Target, a DUF1493 family protein from Bacteroidaceae: MKVQINRDLIRLIEEYAGSLDAFSDIENISLYHDLSIYGDNADELLSKYSSLFNVSMNEFHFNDYFPEEGDEISGFIKGLFKGKEKKYKPLTIEGLRQGIINKKLN

Starting binder, a nanobody: EVQLVESGGGLVQPGGSLRLSCTASGMISRINALGWYRQAPGNQRELAATIFSNGNTYYADSVKGRFTISRDKNTVYLQMNSLKPEDTAVYYCHLREIDRYGSFTHYWGQGTQVTVSS

Modelled complex:
Amino acid sequence: MKVQINRDLIRLIEEYAGSLDAFSDIENISLYHDLSIYGDNADELLSKYSSLFNVSMNEFHFNDYFPEEGDEISGFIKGLFKGKEKKYKPLTIEGLRQGIINKKLN
Amino acid sequence: EVQLVESGGGLVQPGGSLRLSCTASGMISRINALGWYRQAPGNQRELAATIFSNGNTYYADSVKGRFTISRDKNTVYLQMNSLKPEDTAVYYCHLREIDRYGSFTHYWGQGTQVTVSS
């Protein structure tokens, strides 16, 4: 049932982000860009997501979506003074829901 | 347009304390980071402290344990304790704004002078 999947997925995300009540359109919020989930926390969240919903991560390229835990500060400083900031793709709650339906995230 | 207004700089003796504040005003979408950079004469501007939207903080090693960053809505504070002559610099407020498509926009204050001298 898609309603039950949404409830379980939201609970998982709130474990890392706290309450999502402040957002009016939660399906379109991005884990990194809106919730500041990255590095070790993002890796842990996605590991739980893969296990809980039986989603293949074989084609998922983590660094397309998230900085590593140490890279956020280094990339931030480099972007301001030594070059262009690396831009990360949004991974939205809707994207995660589609991964559950498709049984893979890419 | 976003504007950053700093206050709280000044002259202080070594071992003293100062508290900087910076208020961001205007049409601000999402704050990714709000913090403080500093630039001493003859040096490059360097990150001193920042607070990210998720509440995580970063401190440069040279200030860790002595400076404390905090945020209340669109205002960021830097409590600077145990000040040393090496902390003498112009301190700039910085805002990193991010949209949902990953585009960053950066805003800078005009700077406030901190001078630590006996």
């Amino acid at each position: 049932m898609k309603v039950q999947i949404n409830r379980d997925l939201i609970r998982l995300i709130e474990e890392y982000a706290g309450s999502l009540d402040a957002f009016s359109d939660i399906e379109n919020i991005s884990l990194y860009h809106d919730l500041s989930i990255y590095g070790d926390n993002a890796d842990e969240l996605l590991s739980k997501y893969s296990s809980l919903f039986n989603v293949s991560m074989n084609e998922f390229h983590f660094n397309d979506y998230f900085p590593e835990e140490g890279d956020e500060i280094s990339g931030f400083i480099k972007g301001l003074f030594k070059g262009k900031e690396k831009k990360y793709k949004p991974l939205t709650i809707e994207g995660l829901r589609q991964g559950i339906i498709n049984k893979k995230l890419n | 347009e976003v504007q950053l207004v700093e206050s709280g700089g000044g002259l202080v003796q070594p071992g003293g304390s100062l508290r900087l504040s910076c208020t961001a005003s205007g049409m601000i979408s999402r704050i990714n980071a709000l913090g403080w950079y500093r630039q001493a004469p003859g040096n490059q501007r360097e990150l001193a402290a920042t607070i990210f939207s998720n509440g995580n903080t970063y401190y440069a090693d040279s200030v860790k344990g002595r400076f404390t960053i905090s945020r209340d809505k669109n205002t960021v504070y830097l409590q600077m304790n145990s000040l040393k002559p090496e902390d003498t610099a112009v301190y700039y407020c910085h805002l990193r704004e991010i949209d949902r498509y990953g585009s960053f926009t950066h805003y800078w204050g005009q700077g406030t002078q901190v001078t630590v001298s006996s």

The site combines a hydrophobic helical patch around target Ile73 and Phe76, a stretch around His33 to Ser36, and a loop running through Phe81 and Glu85. Numbering is sequential along each chain, with no antibody scheme. All structures and binding changes here are computed, and none is confirmed by measurement. Each candidate is compared with the template, the best design so far.

## Candidate 1

Does serine 53 to alanine, in CDR2, damage binding?

Result: It doesn't; predicted binding is stable. The hydrogen bond to target Ser36 goes, while binder Arg30 gains one to the backbone of target Asp34, perhaps compensating. The template is unchanged.

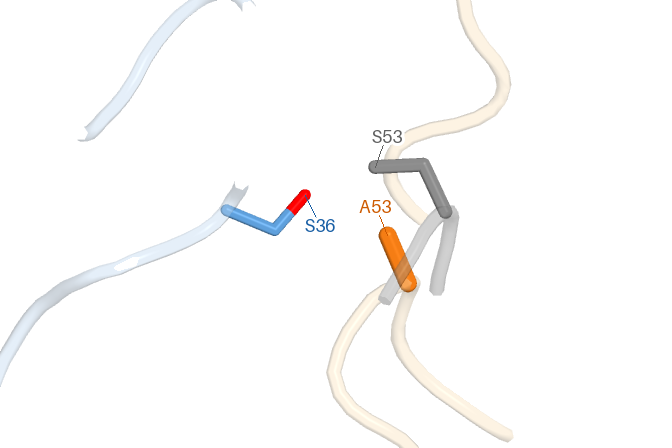
Serine 53 to alanine near target Ser36, with the old side chain gray, the new one orange and target residues blue. In every panel, a dashed line is a polar contact in that particular model; the description keeps to bonds found in a majority of the models.

## Candidate 2

Does histidine 106 to tyrosine, in CDR3, make a better or a worse binder?

Result: A far worse one, by prediction. Histidine rests against target Leu80 and hydrogen-bonds to Glu85. Tyrosine yields no reliable complex, possibly because its larger ring does not fit.

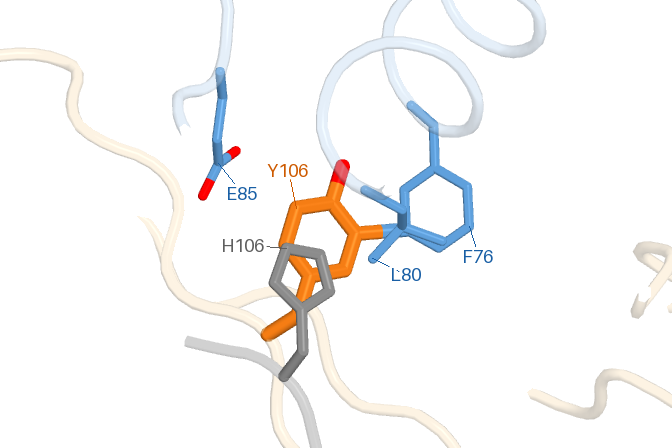
Histidine 106 to tyrosine, with target Phe76, Leu80 and Glu85.

## Candidate 3

Would arginine 30 to tyrosine, in CDR1, be worth ordering?

Result: No; predicted binding drops sharply. Arginine forms a salt bridge with target Asp34, which neutral tyrosine cannot replace. That may be why the model finds no convincing arrangement.

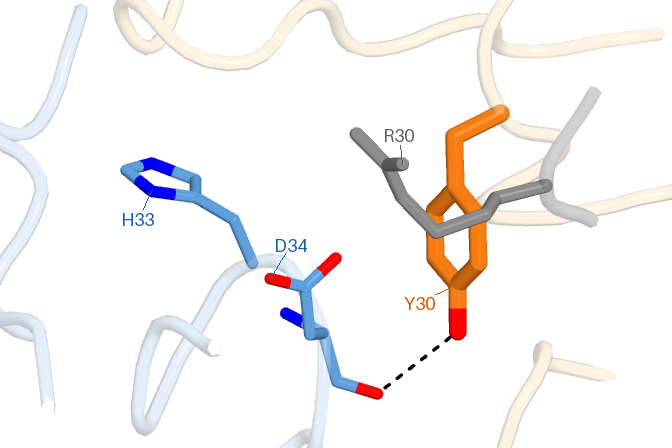
Arginine 30 to tyrosine, with target His33 and Asp34.

## Candidate 4

Does phenylalanine 104 to proline, in CDR3, harm binding?

Result: It does; modelled binding suffers badly. The ring lies against target Glu85, whereas proline leaves the docking uncertain. Losing both the aromatic surface and the backbone NH plausibly unsettles the loop.

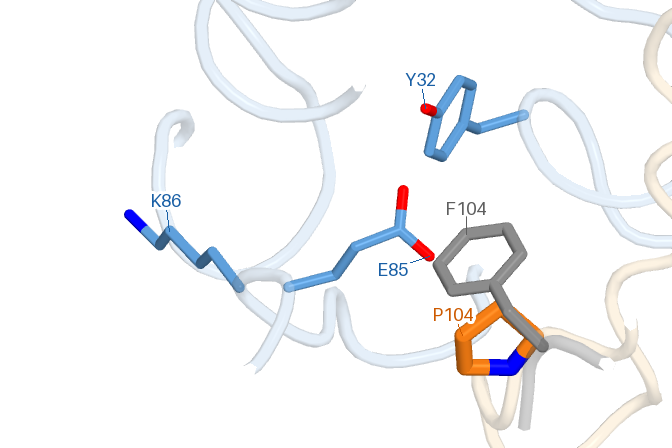
Phenylalanine 104 to proline, with target Tyr32, Glu85 and Lys86.

## Candidate 5

Is the binder better or worse with tyrosine 58 to arginine, in CDR2?

Result: It is predicted to be much worse. Tyrosine covers target Ile73, and a flexible, charged chain probably suits that hydrophobic partner poorly. No dependable binding mode emerges.

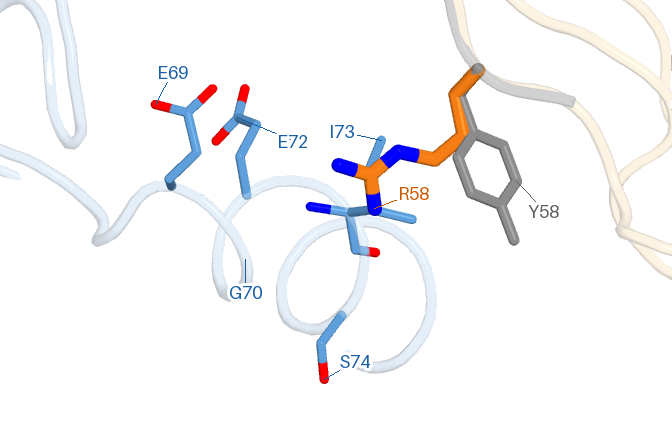
Tyrosine 58 to arginine, laid onto the earlier design's pose, with target Glu69, Glu72 and Ile73.

## Candidate 6

Would isoleucine 98 to threonine, in CDR3, outperform the template?

Result: Yes; predicted binding improves greatly, and this becomes the template. Both residues touch target His33, but the surroundings shift. Binder Asn32 and Ser53 gain hydrogen bonds to the backbone of target His33 and Asp34, respectively, and binder Phe52 meets target Ser36. Binder Arg100 lets go of target Asn28 and Asp34. The smaller, polar threonine may let neighboring loops settle closer.

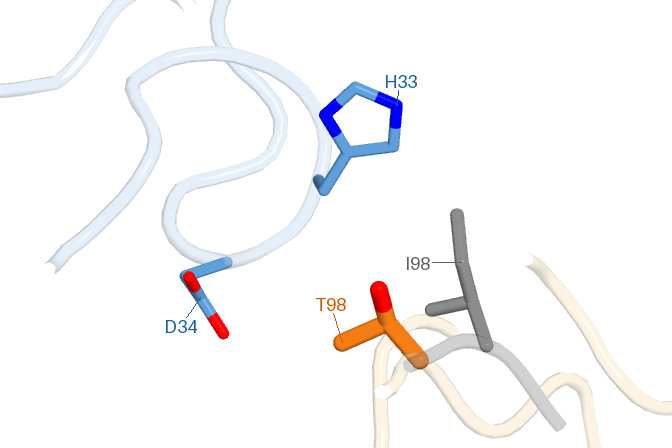
Isoleucine 98 to threonine, with target His33 and Asp34.

## Candidate 7

Does asparagine 56 to arginine, in CDR2, weaken binding?

Result: It doesn't; computed binding improves. Asparagine only grazes target Asn41, while arginine reaches Glu69 and forms a salt bridge, a likely source of the gain. Binder Thr50 also meets target Phe76. The mutation joins the template.

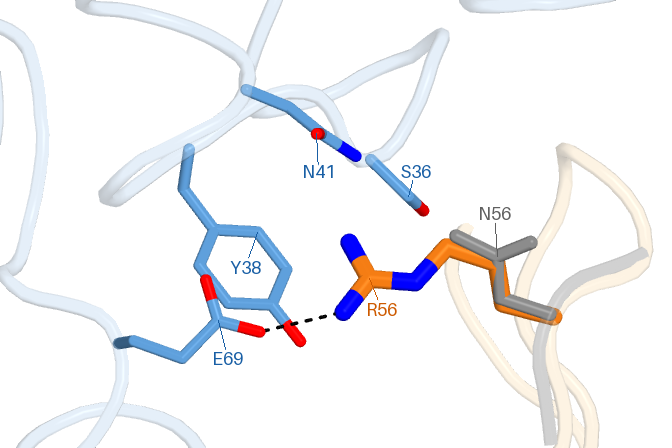
Asparagine 56 to arginine, with target Asn41 and Glu69.

## Candidate 8

Does tyrosine 58 to glutamate give a better or a worse binder?

Result: A far worse one, the model predicts. Tyrosine now covers target Ile73 and Ile77, while glutamate holds no lasting contact. With both charges faring badly here, the patch seems to need a largely nonpolar partner.

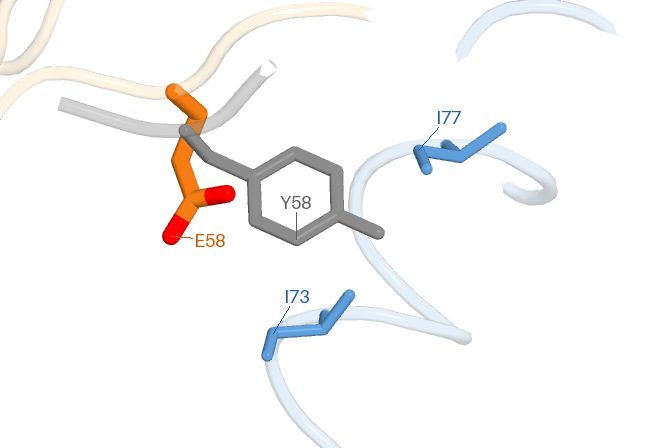
Tyrosine 58 to glutamate, with target Ile73 and Ile77.

## Candidate 9

Would you order asparagine 32 to aspartate, in CDR1, over the template?

Result: Better not; expected binding falls steeply. Asparagine hydrogen-bonds to the backbone of target His33, and its own backbone bonds to target Ser36. Aspartate gives no trustworthy complex, perhaps because its side chain cannot donate a hydrogen bond.

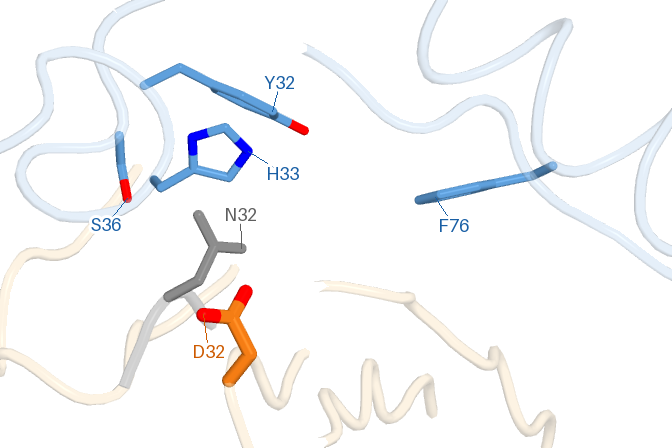
Asparagine 32 to aspartate, with target His33 and Ser36.

## Candidate 10

Does histidine 106 to asparagine damage binding?

Result: It doesn't; predicted binding improves, making this the template. Asparagine keeps histidine's current contacts with target Phe81 and Glu85, and bonds to the Gly83 backbone through both side chain and backbone. Binder Tyr101, Phe104 and Trp108 add hydrogen bonds along the same target loop. Given tyrosine's result, a compact polar residue appears to let the chains draw together.

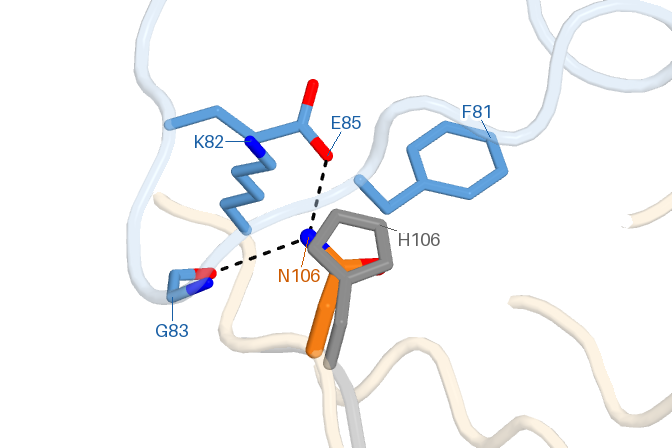
Histidine 106 to asparagine, with target Phe81, Gly83 and Glu85.

## Candidate 11

Does threonine 105 to glutamate, in CDR3, make the binder better or worse?

Result: Neither; it stays comparable in the prediction. Threonine brushes target Gly83 and Lys84. Glutamate lies more fully against them but forms no salt bridge, and the template keeps threonine.

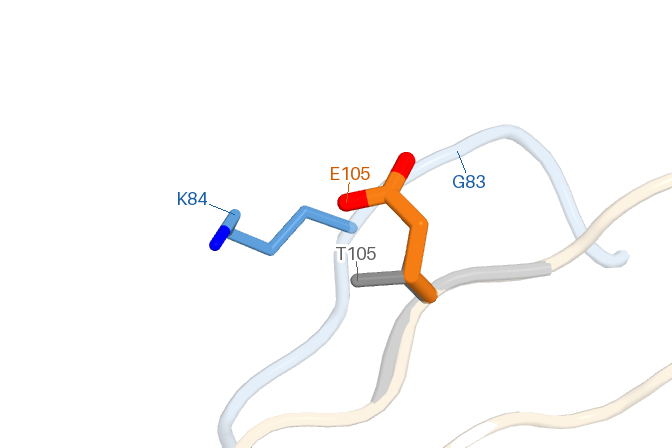
Threonine 105 to glutamate, with target Gly83 and Lys84.

## Candidate 12

Is phenylalanine 104 to isoleucine a better choice than the template?

Result: No; modelled binding drops heavily. Isoleucine still touches target Tyr32 and His33 and keeps the backbone bond with Glu85, but no longer lies against that residue. Binder Ser53 also loses its bonds to target Ser36. Hydrophobicity alone seems insufficient without the broad ring.

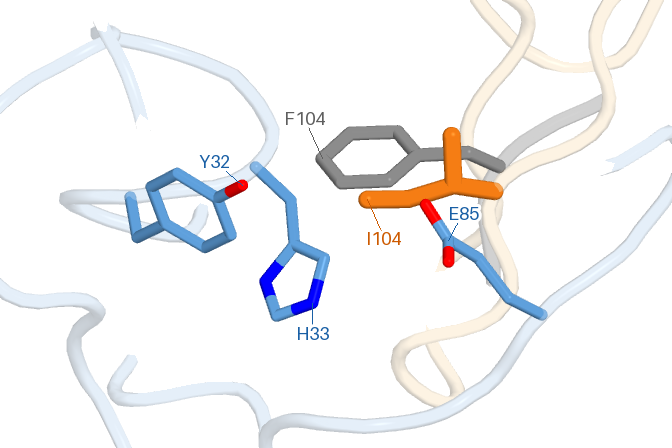
Phenylalanine 104 to isoleucine, with target Tyr32, His33 and Glu85.

## Candidate 13

Does histidine 94 to arginine, at the base of CDR3, hurt binding?

Result: It does; predicted binding suffers greatly. Histidine sits against target Phe81, while arginine contacts Phe76 instead. Binder Tyr101 and Phe104 lose their backbone bonds to target Lys86 and Glu85, suggesting that the longer chain disturbs the loop pairing.

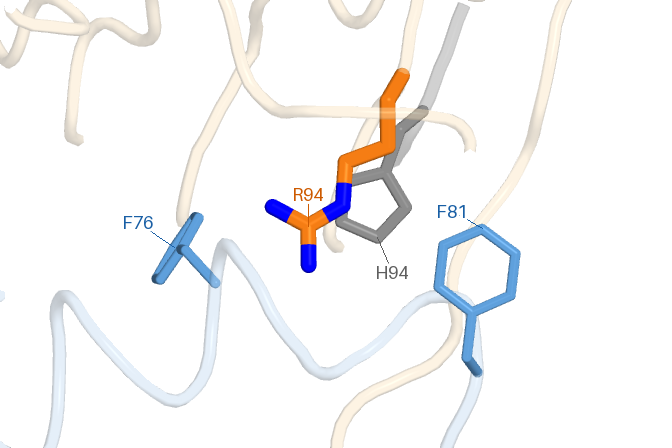
Histidine 94 to arginine, with target Phe76 and Phe81.

## Candidate 14

Does threonine 98 to phenylalanine produce a better or a worse binder?

Result: A much worse one, as computed. The ring keeps target His33 and Asp34 and adds Ser30, yet binder Asn32 and Ser53 lose hydrogen bonds to target Ser36. As with isoleucine, bulk here may hold the other loops away.

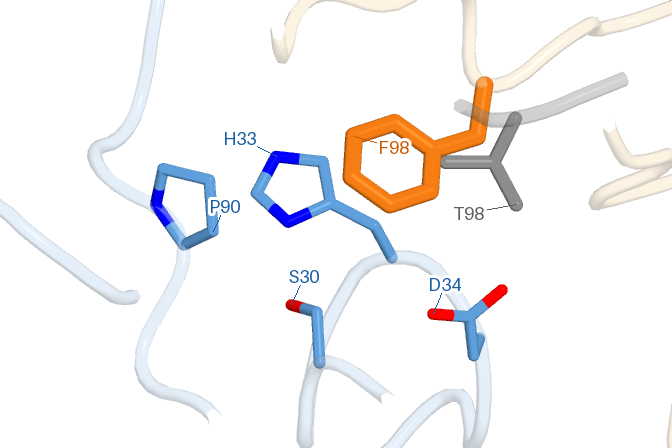
Threonine 98 to phenylalanine, with target Ser30, His33 and Asp34.

## Candidate 15

Does asparagine 32 to glycine merit an order?

Result: No; predicted binding is far poorer, and the binder's placement becomes uncertain. Glycine has no side chain to bond to the backbone of target His33. Together with aspartate, this points to a need for the amide.

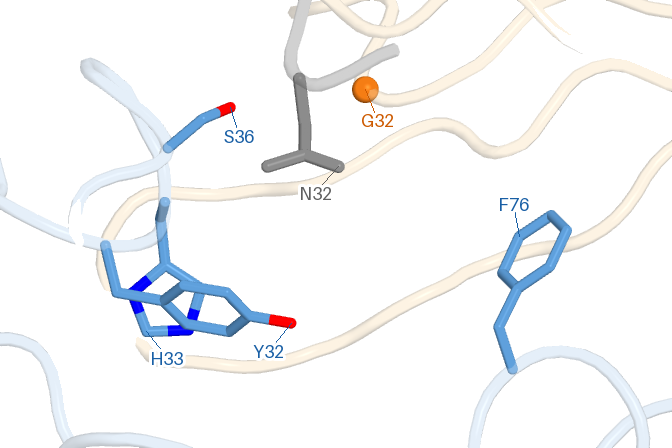
Asparagine 32 to glycine, with target His33 and Ser36.

## Candidate 16

Does phenylalanine 104 to threonine impair binding?

Result: It does, severely, in the model. Without the ring against target Tyr32, His33 and Glu85, no credible complex forms. Like proline and isoleucine, threonine is probably too small to span them.

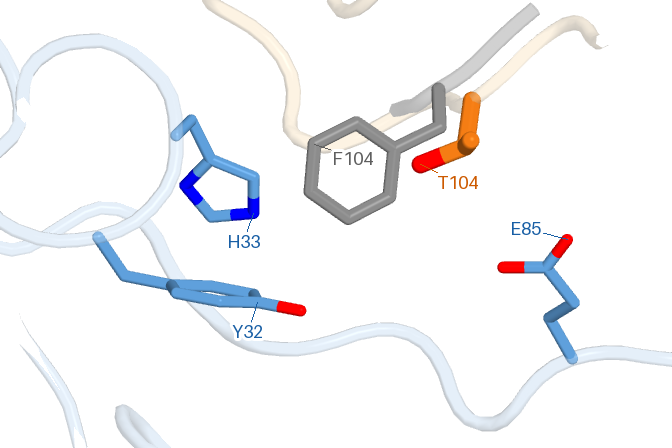
Phenylalanine 104 to threonine, with target Tyr32, His33 and Glu85.

## What this target wants

The best design is candidate 10, carrying isoleucine 98 to threonine, asparagine 56 to arginine and histidine 106 to asparagine. It is predicted to bind far better than the start, with a confidently modelled interface.

Final sequence: EVQLVESGGGLVQPGGSLRLSCTASGMISRINALGWYRQAPGNQRELAATIFSNGRTYYADSVKGRFTISRDKNTVYLQMNSLKPEDTAVYYCHLRETDRYGSFTNYWGQGTQVTVSS

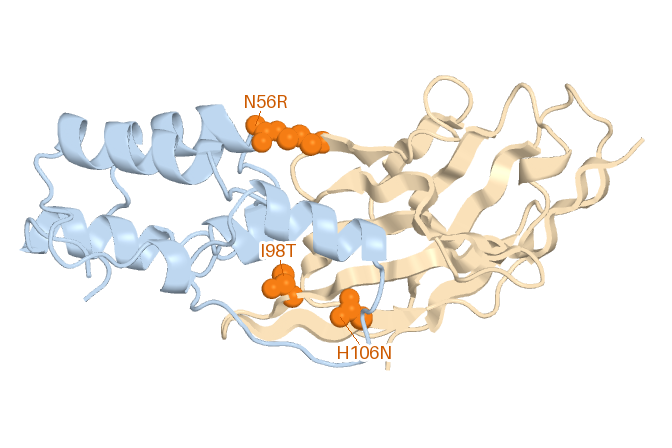
The final complex, with the target pale blue, the binder pale orange and side chains that differ from the start as orange spheres.

The predictions favor aromatic rings at binder position 58, over target Ile73 and Ile77, and at 104, against target Tyr32, His33 and Glu85. They favor compact polar residues where the binder meets the target's backbone or lies close by: Asn32 and Thr98 at target His33, and Asn106 at target Gly83. Binder His94 suits target Phe81.

Positive charge is favored at binder Arg30, opposite target Asp34, and at Arg56, although its bridge to target Glu69 is not among the final model's contacts. Binder Arg96, never varied, pairs with target Glu72 and Glu85. Positions 53 and 105 each tolerate the one substitution tried.

The predictions argue against bulk at binder positions 98 and 106, arginine at 94, either charge at 58, and giving up the arginine at 30, the amide at 32 or the ring at 104.